# Reviewing nanobody swaps against an IS110-family transposase

This site posed a mixed chemical problem: arginines, glutamates and glutamines lay among aromatic and aliphatic side chains, mostly on helices. A binder had to cover nonpolar surface without stranding the polar groups beside it. The target was an IS116/IS110/IS902 transposase C-terminal domain-containing protein from Actinomycetes, and the binder was a 121-residue nanobody. Nothing was assayed; all structures and effects on binding were model predictions.

Target sequence: MATATTYTLRRLAQRIQALTTEARELEQQITAVLDAHAPQLLQRHGIGPDSAAALLISAGDNPDRMNSEPSFAALCGVSPIEASSGKTRRRRLNRGGDRRANAALYRIALTRSRCDQRTRDYLDRRTAQGLTRREAIRCVKRYIAREIYHLIQQLDLVTQPPATA

Starting nanobody: QVQLQESGGGLEQPGGSLRLSCATSGVTGSIKYMGWYRQAPGKQRELVATFYSSGTILYADFVEGRFTISRDNAKNTVYLQMNGLRPEDTAVYYCHALLDDPEELTLDSYWGQGTQVTVSS

This is the structural model for those sequences.
């Protein structure tokens, strides 16, 4: 009984370790692909390898949502409709989007809010017009989502898996 | 308000040449890039070539060497010179522009209606 349970737990731990190693190897391959084939994505303000990978994985896992900018915006949780009502606020947080993609957009937006004069000017203007900072950041996230959608479509990243090693 | 108008498509023989042009009107922001996509029957639309505002040019792998994209600096007109045409180049070719409005922080995509290129003998 105790020996069989210990054996089962050891086998599960070994499987988790193997899966973790595989995940790291895939992330390294994705980074190498991005550096080799889509450096324009990594050169955009605030888009590092981890944010780019999260967005590309979300797009690759949801090809049916890559047919239009609005579908991709909804996948990333930044659709304009999601911000307008009390029940919509709750659904905005929990439905129709990929939380990792949304978090990646947020990290990019925060980096740009510190380091990109264009983004700072926009945020200052929109808050002076009456938006909260959170509402203005959401607009920045929508802009970033459009930027990334077009880069993915132009680079055809799904069709060029470069790593043979 | 923004309009893209393609011209120059038509029927051609293998090995022949065509020159597509795309004229823009109604542009009030800046053009981040302009370029060409194509869509063959039963296939997904795919990038052919793009001209970035920085001057950088990107070609799809299948196109490099046979097609040349160029721009008239004064008129926001983009051309695609297609040489060495093959039957697999048969498609509707679409002009695409991505317009950037830095004051409004908007990024809007505009497409032409398409021009048919047919390559057969």
């Amino acid at each position: 009984m105790a020996t069989a349970t210990t054996y089962t737990l050891r086998r599960l731990a070994q499987r988790i370790q193997a899966l973790t190693t595989e995940a790291r190897e895939l992330e390294q391959q994705i980074t190498a692909v991005l550096d080799a084939h889509a450096p324009q994505l990594l050169q955009r303000h605030g888009i590092g390898p981890d944010s780019a990978a999260a967005l590309l994985i979300s797009a690759g896992d949801n090809p049916d949502r890559m047919n239009s900018e609005p579908s991709f915006a909804a996948l990333c949780g930044v659709s304009p409709i999601e911000a307008s009502s009390g029940k919509t606020r709750r659904r905005r947080l929990n439905r129709g989007g990929d939380r990792r993609a949304n978090a990646a957009l947020y990290r990019i937006a925060l980096t740009r809010s510190r380091c990109d004069q264009r983004t700072r000017d926009y945020l200052d203007r929109r808050t002076a017009q009456g938006l909260t900072r959170r509402e203005a950041i959401r607009c920045v996230k929508r802009y970033i989502a459009r930027e990334i959608y077009h880069l993915i479509q132009q680079l055809d990243l799904v069709t060029q898996p470069p790593a043979t090693a | 308000q923004v309009q893209l108008q393609e011209s120059g498509g038509g029927l051609e023989q293998p090995g022949g040449s065509l020159r597509l042009s795309c004229a823009t009107s109604g542009v009030t922001g800046s053009i981040k890039y302009m370029g060409w996509y194509r869509q063959a029957p039963g296939k997904q639309r795919e990038l052919v070539a793009t001209f970035y505002s920085s001057g950088t040019i990107l070609y799809a792998d299948f196109v490099e060497g046979r097609f040349t994209i160029s721009r008239d600096n004064a008129k926001n007109t983009v051309y695609l010179q297609m040489n060495g045409l093959r039957p697999e180049d048969t498609a509707v070719y679409y002009c695409h522009a991505l317009l950037d409005d830095p004051e409004e922080l908007t990024l809007d995509s505009y497409w032409g209606q398409g021009t048919q290129v047919t390559v057969s003998s």

Numbering ran sequentially along each chain, with no antibody scheme. Each step was made on the best design so far, called the parent sequence, and compared with it.

## Step 1: L105S

Of the starting sequence and its L105S variant, the better predicted binder was the starting sequence, which stayed as the parent. Leu105 in CDR3 had rested against the target's Tyr122, Val140 and Tyr143, whereas the serine variant could not be placed reliably. A small polar side chain probably left that hydrophobic patch uncovered.

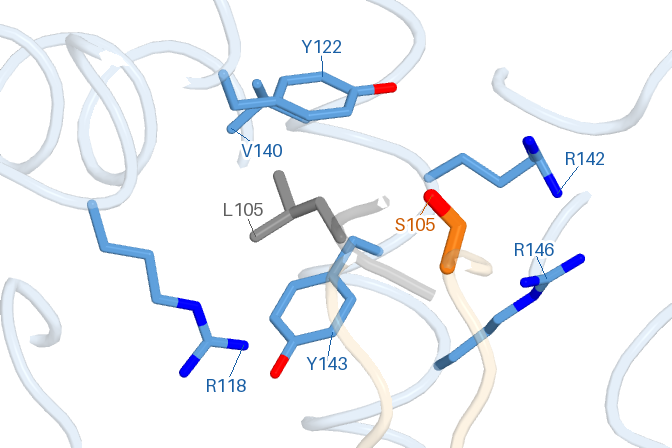
L105S, with the old side chain gray, the new one orange and target residues blue, including Tyr122, Val140 and Tyr143. The close-ups each come from a single predicted structure, whose polar contacts are dashed; the text counts only contacts that most of the models share.

## Step 2: K32Y

Predicted affinity for the K32Y variant rose sharply. Lys32 in CDR1 had held a positive charge near the target's Arg44 and Arg118. Tyrosine hydrogen-bonded to target Arg44 and Glu147 and lay against both, as well as Leu151, which binder Tyr52 now also touched. The swap plausibly removed repulsion while adding a ring suited to this mixed surface, and it was carried forward.

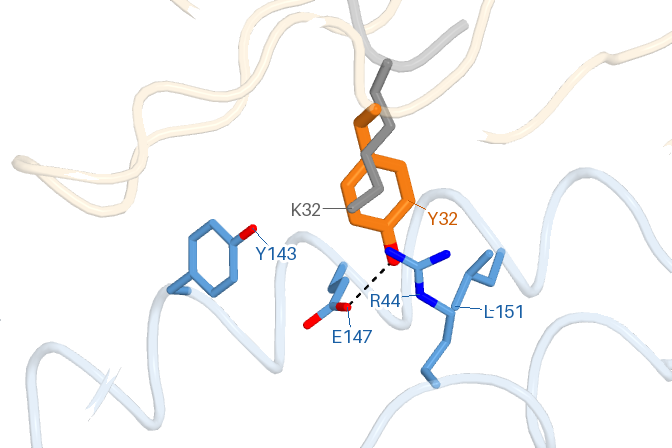
K32Y beside target Arg44, Tyr143, Glu147 and Leu151.

## Step 3: P102E

As modeled, P102E appeared to leave binding about the same. Pro102 in CDR3 had leaned on the target's Arg118, and glutamate kept that contact while adding a backbone hydrogen bond. No salt bridge appeared, which may explain why the complementary charge brought little. The swap was not kept.

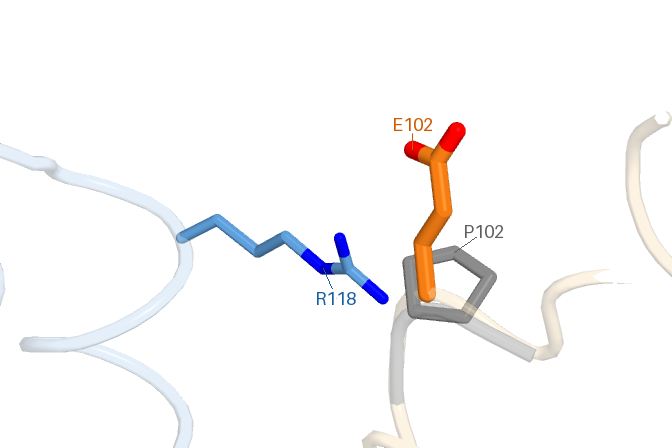
P102E beside target Arg118.

## Step 4: S54A/L105V

The S54A/L105V variant's predicted engagement with the target faded greatly, and both swaps were dropped. Ser54 in CDR2 had only grazed target Gln43 and Arg44, while binder Leu105 had covered the hydrophobic patch. No dependable bound arrangement emerged. Valine's shorter reach was the likelier cause, given step 1, but neither swap was tried alone.

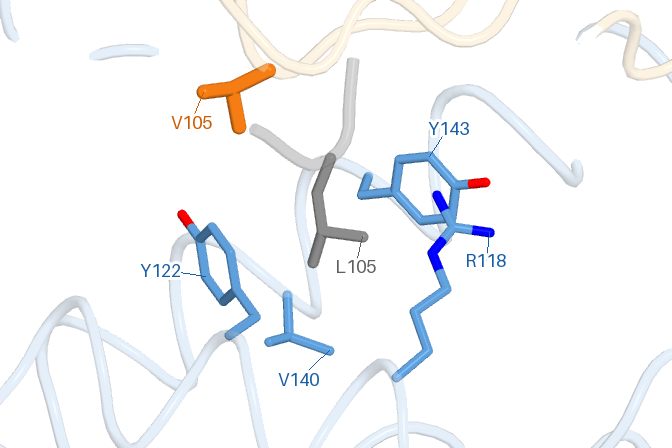
L105V laid onto the earlier design's pose, with target Arg118, Tyr122, Val140 and Tyr143.

## Step 5: S53D

When the binder took on S53D, the result was an improvement in predicted binding. Ser53 in CDR2 had scarcely reached the target's Arg44, but aspartate formed a salt bridge with it. Binder Tyr33 also gained contact with target His150. That contact had appeared in step 3 without benefit, so the charge pair seemed the better explanation. Asp53 joined the parent sequence.

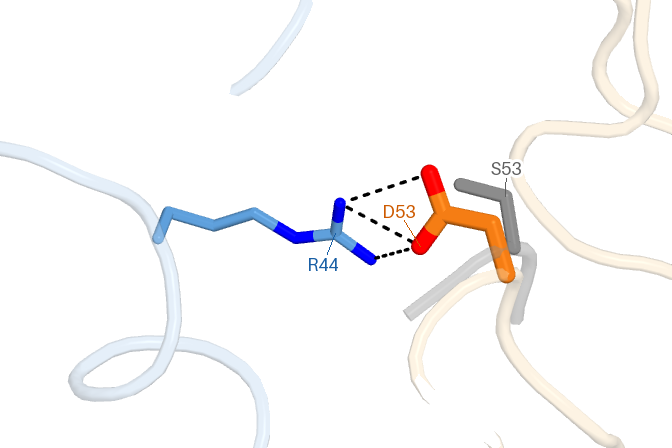
S53D beside target Arg44.

## Step 6: D53R

Between the parent sequence and the D53R variant, the prediction favored the parent. Arginine gave up the salt bridge to target Arg44 and brought positive charge near target Arg118. Aspartate had now outperformed both a neutral and a basic residue, consistent with a preference for negative charge here, and it stayed.

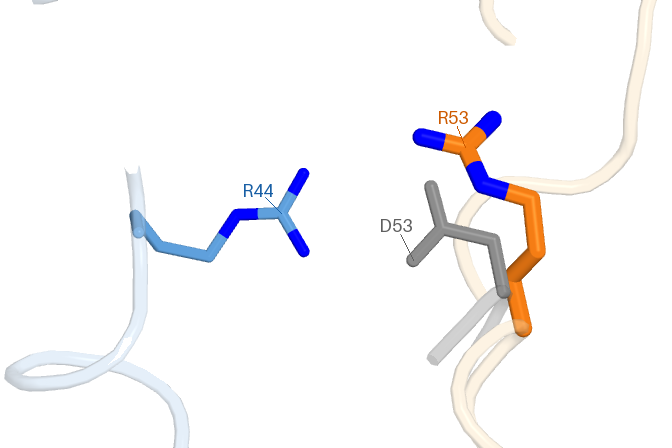
D53R beside target Arg44.

## Step 7: Y52V/L107I

Predicted affinity for Y52V/L107I fell steeply, and the pair was discarded. Tyr52 in CDR2 had touched target Gln40 and Leu151 and hydrogen-bonded to Gln154. Leu107 in CDR3 had nestled against target Tyr143, Arg146 and Glu147. The variant's placement was uncertain. Both replacements branch near the backbone, and either might have spoiled the fit.

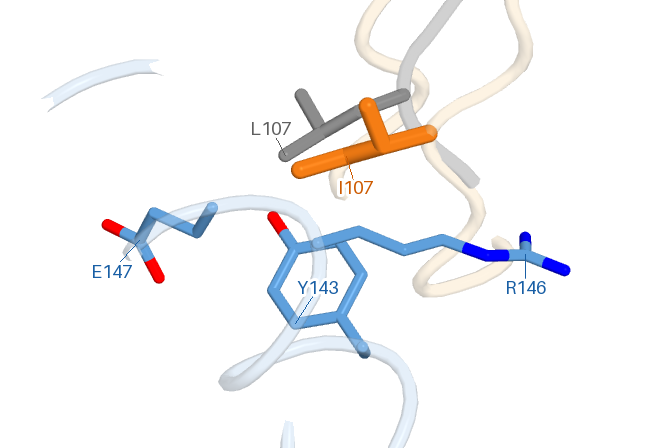
L107I with target Tyr143, Arg146 and Glu147.

## Step 8: P102R

The swap modeled here was P102R, and binding appeared essentially unaffected. Like glutamate, arginine lay against target Arg118 and made a backbone hydrogen bond to it, suggesting that charge mattered little at this position. Target Arg146 gained a salt bridge from binder Asp108 and a backbone hydrogen bond from Leu107, without evident benefit. Proline was retained.

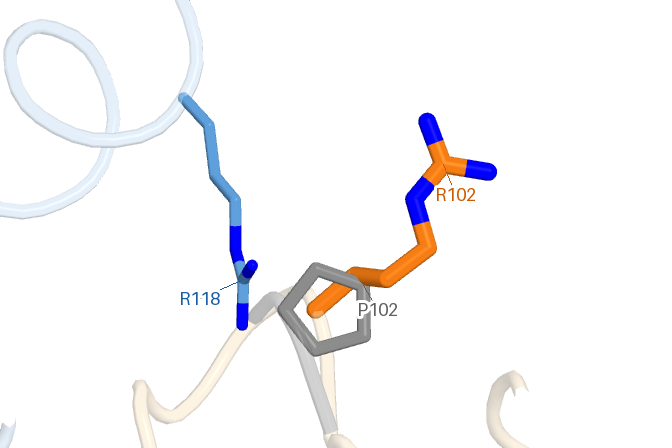
P102R beside target Arg118.

## Step 9: L98V

With L98V, modeled engagement weakened, so leucine stayed. Both side chains at this CDR3 position touched the target's His150. Elsewhere, binder Tyr52 lost its hydrogen bond to target Gln154, while binder Ser54 gained contact with target Gln43. The shorter residue may have altered how the nanobody sat; the local contact alone did not explain the loss.

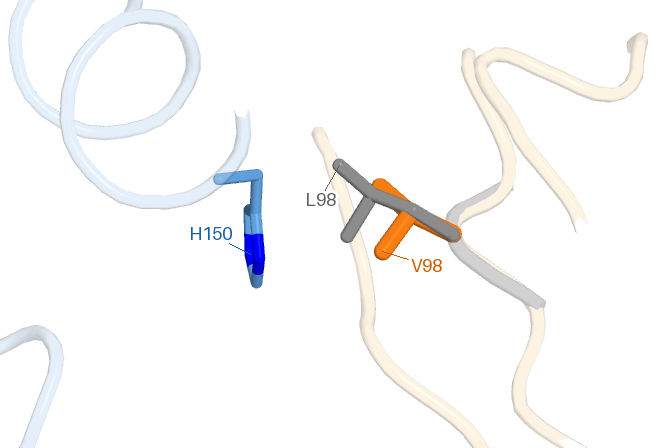
L98V beside target His150.

## Step 10: Y52H/Y59I

Giving the binder Y52H/Y59I improved its predicted binding, and both CDR2 swaps entered the parent sequence. His52 kept tyrosine's contact with target Gln40 and its hydrogen bond to Gln154, lost Leu151, and added a hydrogen bond to Arg44.

Binder Tyr59 had lacked a consistent partner, whereas Ile59 made a backbone-to-backbone hydrogen bond with target Val158 and rested on Gln160. Binder Ile57 and Glu64 also gained contacts with that target loop, although binder Tyr33 left target Gln154. The broader interface probably helped, but the credit could not be divided between the swaps.

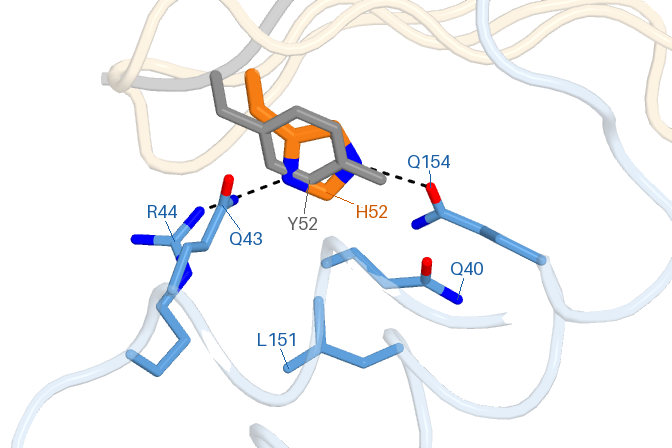
Y52H with target Gln40, Gln43, Arg44, Leu151 and Gln154.

## Step 11: Y32D

Of the parent sequence and the Y32D variant, the parent was expected to bind better and was kept. Asp32 formed a salt bridge with target Arg44 but gave up tyrosine's packing and its hydrogen bond to Glu147. Binder His52 and Asp53 lost their own bonds to that arginine, so the new acid seemed to compete for a partner already well served.

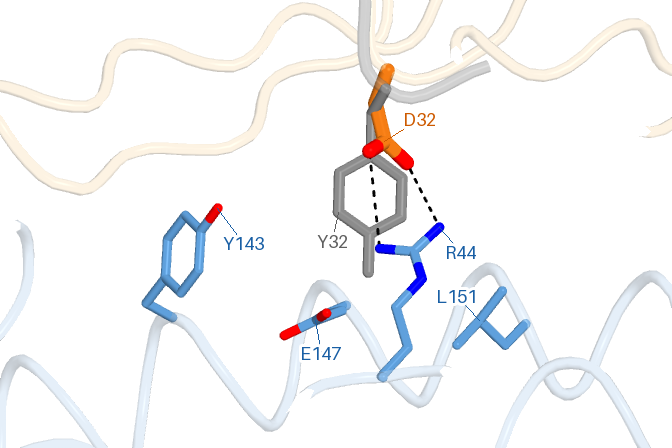
Y32D with target Arg44, Tyr143, Glu147 and Leu151.

## Step 12: I59F/L107T

Computed affinity for I59F/L107T dropped a long way, and neither swap was kept. Binder Ile59 had held the target loop at Val158 and Gln160, and binder Leu107 had covered target Tyr143, Arg146 and Glu147. No trustworthy complex was obtained. Extra bulk at the first position or lost hydrophobic surface at the second could have been responsible.

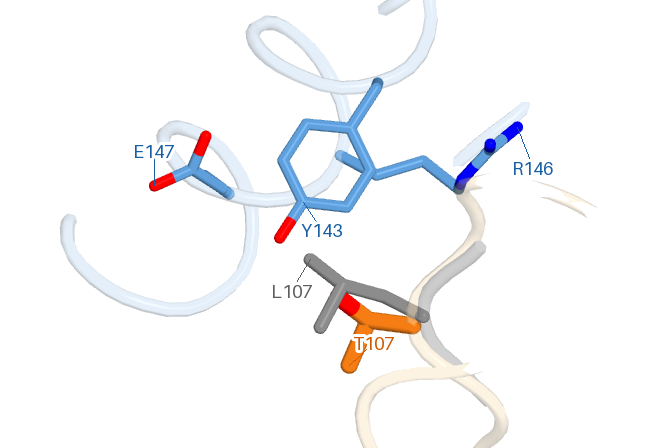
L107T laid onto the earlier design's pose, with target Tyr143, Arg146 and Glu147.

## Step 13: Y32W/L58Y

In the model, Y32W/L58Y appeared to impair binding. Trp32 lay against target Arg44, Glu147 and Leu151 but lacked tyrosine's hydrogen bonds. In CDR2, Tyr58 kept leucine's contacts with target Gln40 and Leu157 while losing Gln154 and Thr159. Binder His52 and Asp53 again lost their bonds to target Arg44. Either larger residue might have disturbed the polar network, and both were set aside.

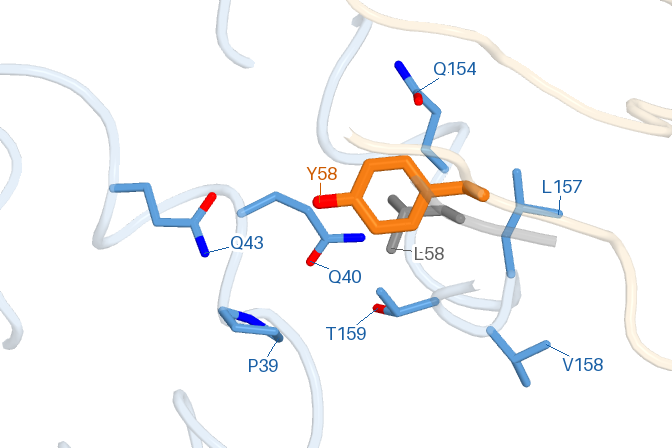
L58Y with target residues including Gln40, Gln154, Leu157 and Thr159.

## Step 14: Y32L/L98Y

The Y32L/L98Y variant's predicted engagement faded severely, leaving the parent sequence in place. Leucine could not supply the hydrogen bonds that binder Tyr32 had made to target Arg44 and Glu147, and tyrosine may have been too large where binder Leu98 had met target His150. With no reliable structure, neither explanation could be singled out.

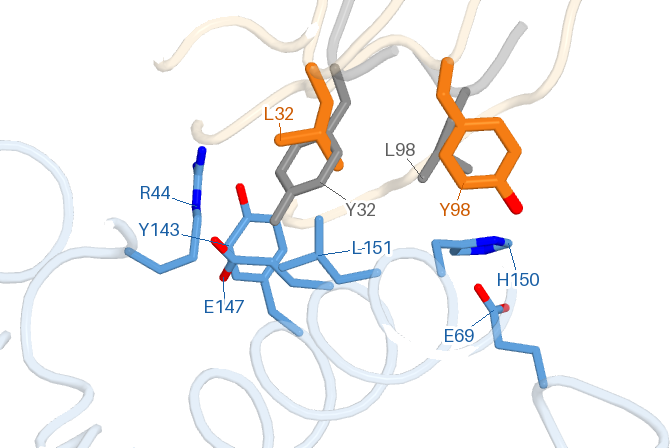
Y32L/L98Y with target residues including Arg44, Glu147 and His150.

## Step 15: P102Y

Introducing P102Y produced no appreciable change in predicted binding, and it was not adopted. Tyrosine still touched target Arg118, though without the backbone hydrogen bond that proline made in this parent. Binder Glu104 lost its salt bridge to target Arg125, while binder Thr56 gained packing against target Gln43. The position seemed to accept an aromatic ring as readily as either charge.

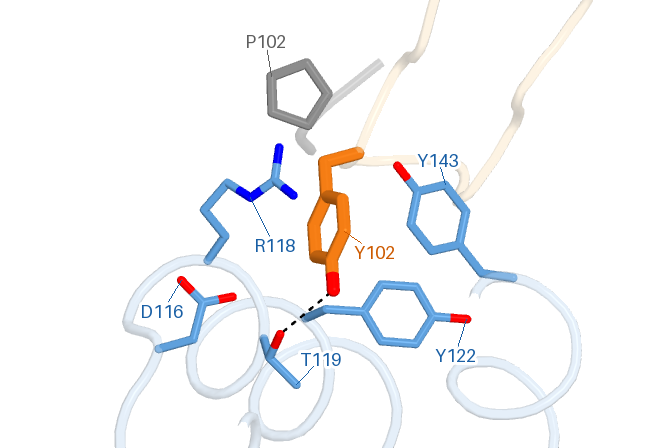
P102Y with target Asp116, Arg118, Thr119, Tyr122 and Tyr143.

## Step 16: P102I/L107I

Compared with P102I/L107I, the parent sequence was by far the better predicted binder and remained in use. Ile102 still touched target Arg118 but lost the backbone hydrogen bond. Ile107 kept leucine's partners and added a backbone hydrogen bond to target Arg146. These contacts did not explain so large a loss. Suspicion fell on L107I, shared with step 7, but it was never isolated.

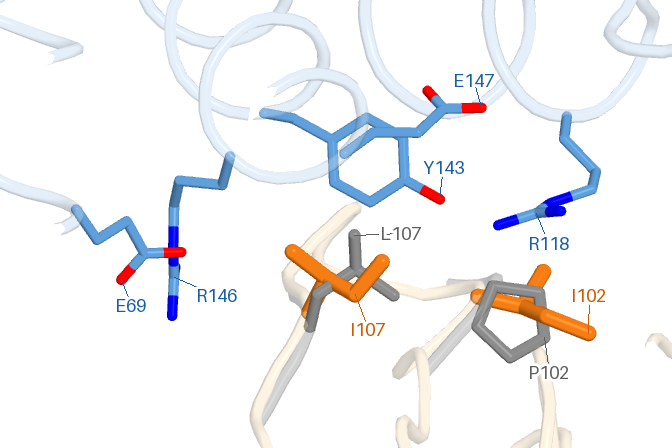
P102I/L107I with target Glu69, Arg118, Tyr143, Arg146 and Glu147.

## Step 17: L105W

Predicted affinity for L105W went down, so leucine was retained. Tryptophan kept contact with target Arg118, Tyr122 and Tyr143, reached Thr119 and made a backbone hydrogen bond to Arg146, but lost Val140. Binder Ser54 and Thr56 also lost hydrogen bonds to target Gln43. The broad ring probably fitted the patch less snugly and unsettled CDR2.

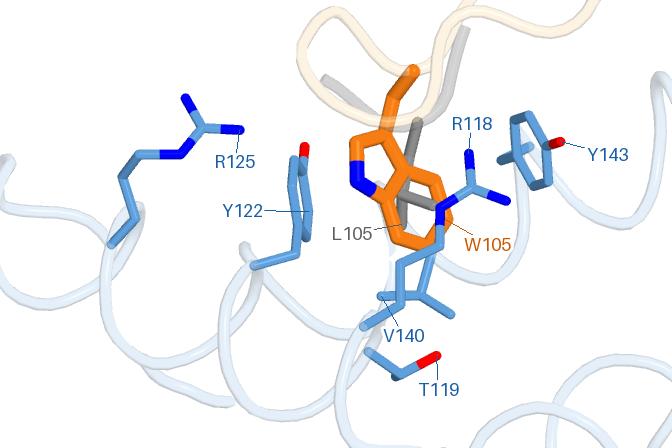
L105W with target residues including Thr119, Tyr122, Val140 and Tyr143.

## Step 18: I59Y

Modeled engagement weakened with I59Y, and this reversion was dropped. The nanobody shifted, and Tyr59 found no lasting replacement for isoleucine's contacts with target Val158 and Gln160. Binder Ile57 also lost its backbone pairing with target Gln160. Because binder His52 remained, this step isolated a contribution from Ile59, whose branched side chain may favor the extended backbone needed for such pairing.

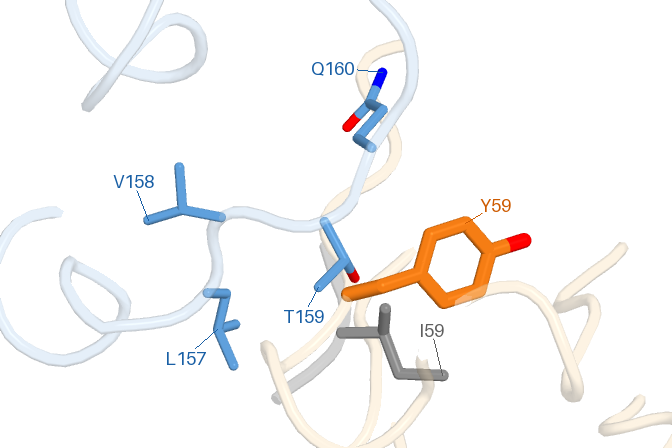
I59Y with target Leu157, Val158, Thr159 and Gln160.

## The resulting design: K32Y/Y52H/S53D/Y59I

The best design was the one from step 10, predicted to bind far better than the starting nanobody.

Final sequence: QVQLQESGGGLEQPGGSLRLSCATSGVTGSIYYMGWYRQAPGKQRELVATFHDSGTILIADFVEGRFTISRDNAKNTVYLQMNGLRPEDTAVYYCHALLDDPEELTLDSYWGQGTQVTVSS

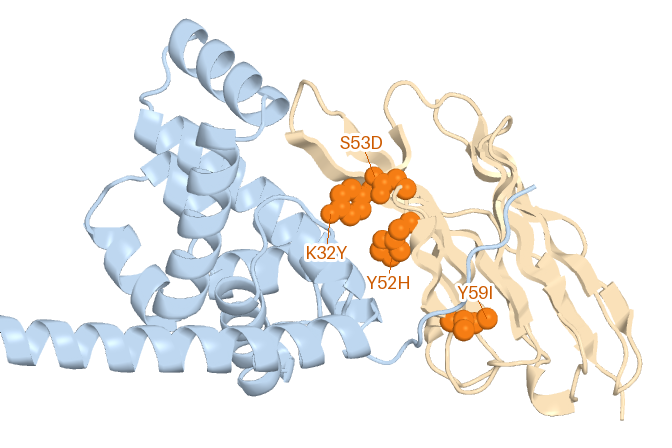
The whole final complex, with the target pale blue, the binder pale orange and the side chains changed by K32Y/Y52H/S53D/Y59I as orange spheres.

## What the target wanted from a binder

Around target Arg44, the predictions favored a polar network of binder residues: tyrosine at 32, which also reached target Glu147, and aspartate at 53. His52 took part, though its separate value was untested. Positive charge at 32 or 53 fared worse, as did a second acid at 32.

In CDR3, the predictions favored leucines. Binder Leu105 suited the target's Tyr122, Val140 and Tyr143 better than serine or tryptophan, and binder Leu98 outperformed valine against target His150. Leu107 looked worth preserving, since every variant that changed it fared far worse, although each carried a second swap. Position 102 tolerated glutamate, arginine and tyrosine without gain.

Along the target loop from Leu157 to Gln160, the predictions favored backbone pairing through binder Ile57 and Ile59, with Leu58 packed between them. Tyrosine at 59 was a residue to avoid, and the other aromatic swaps in this stretch, tried only in double variants, gave no encouragement.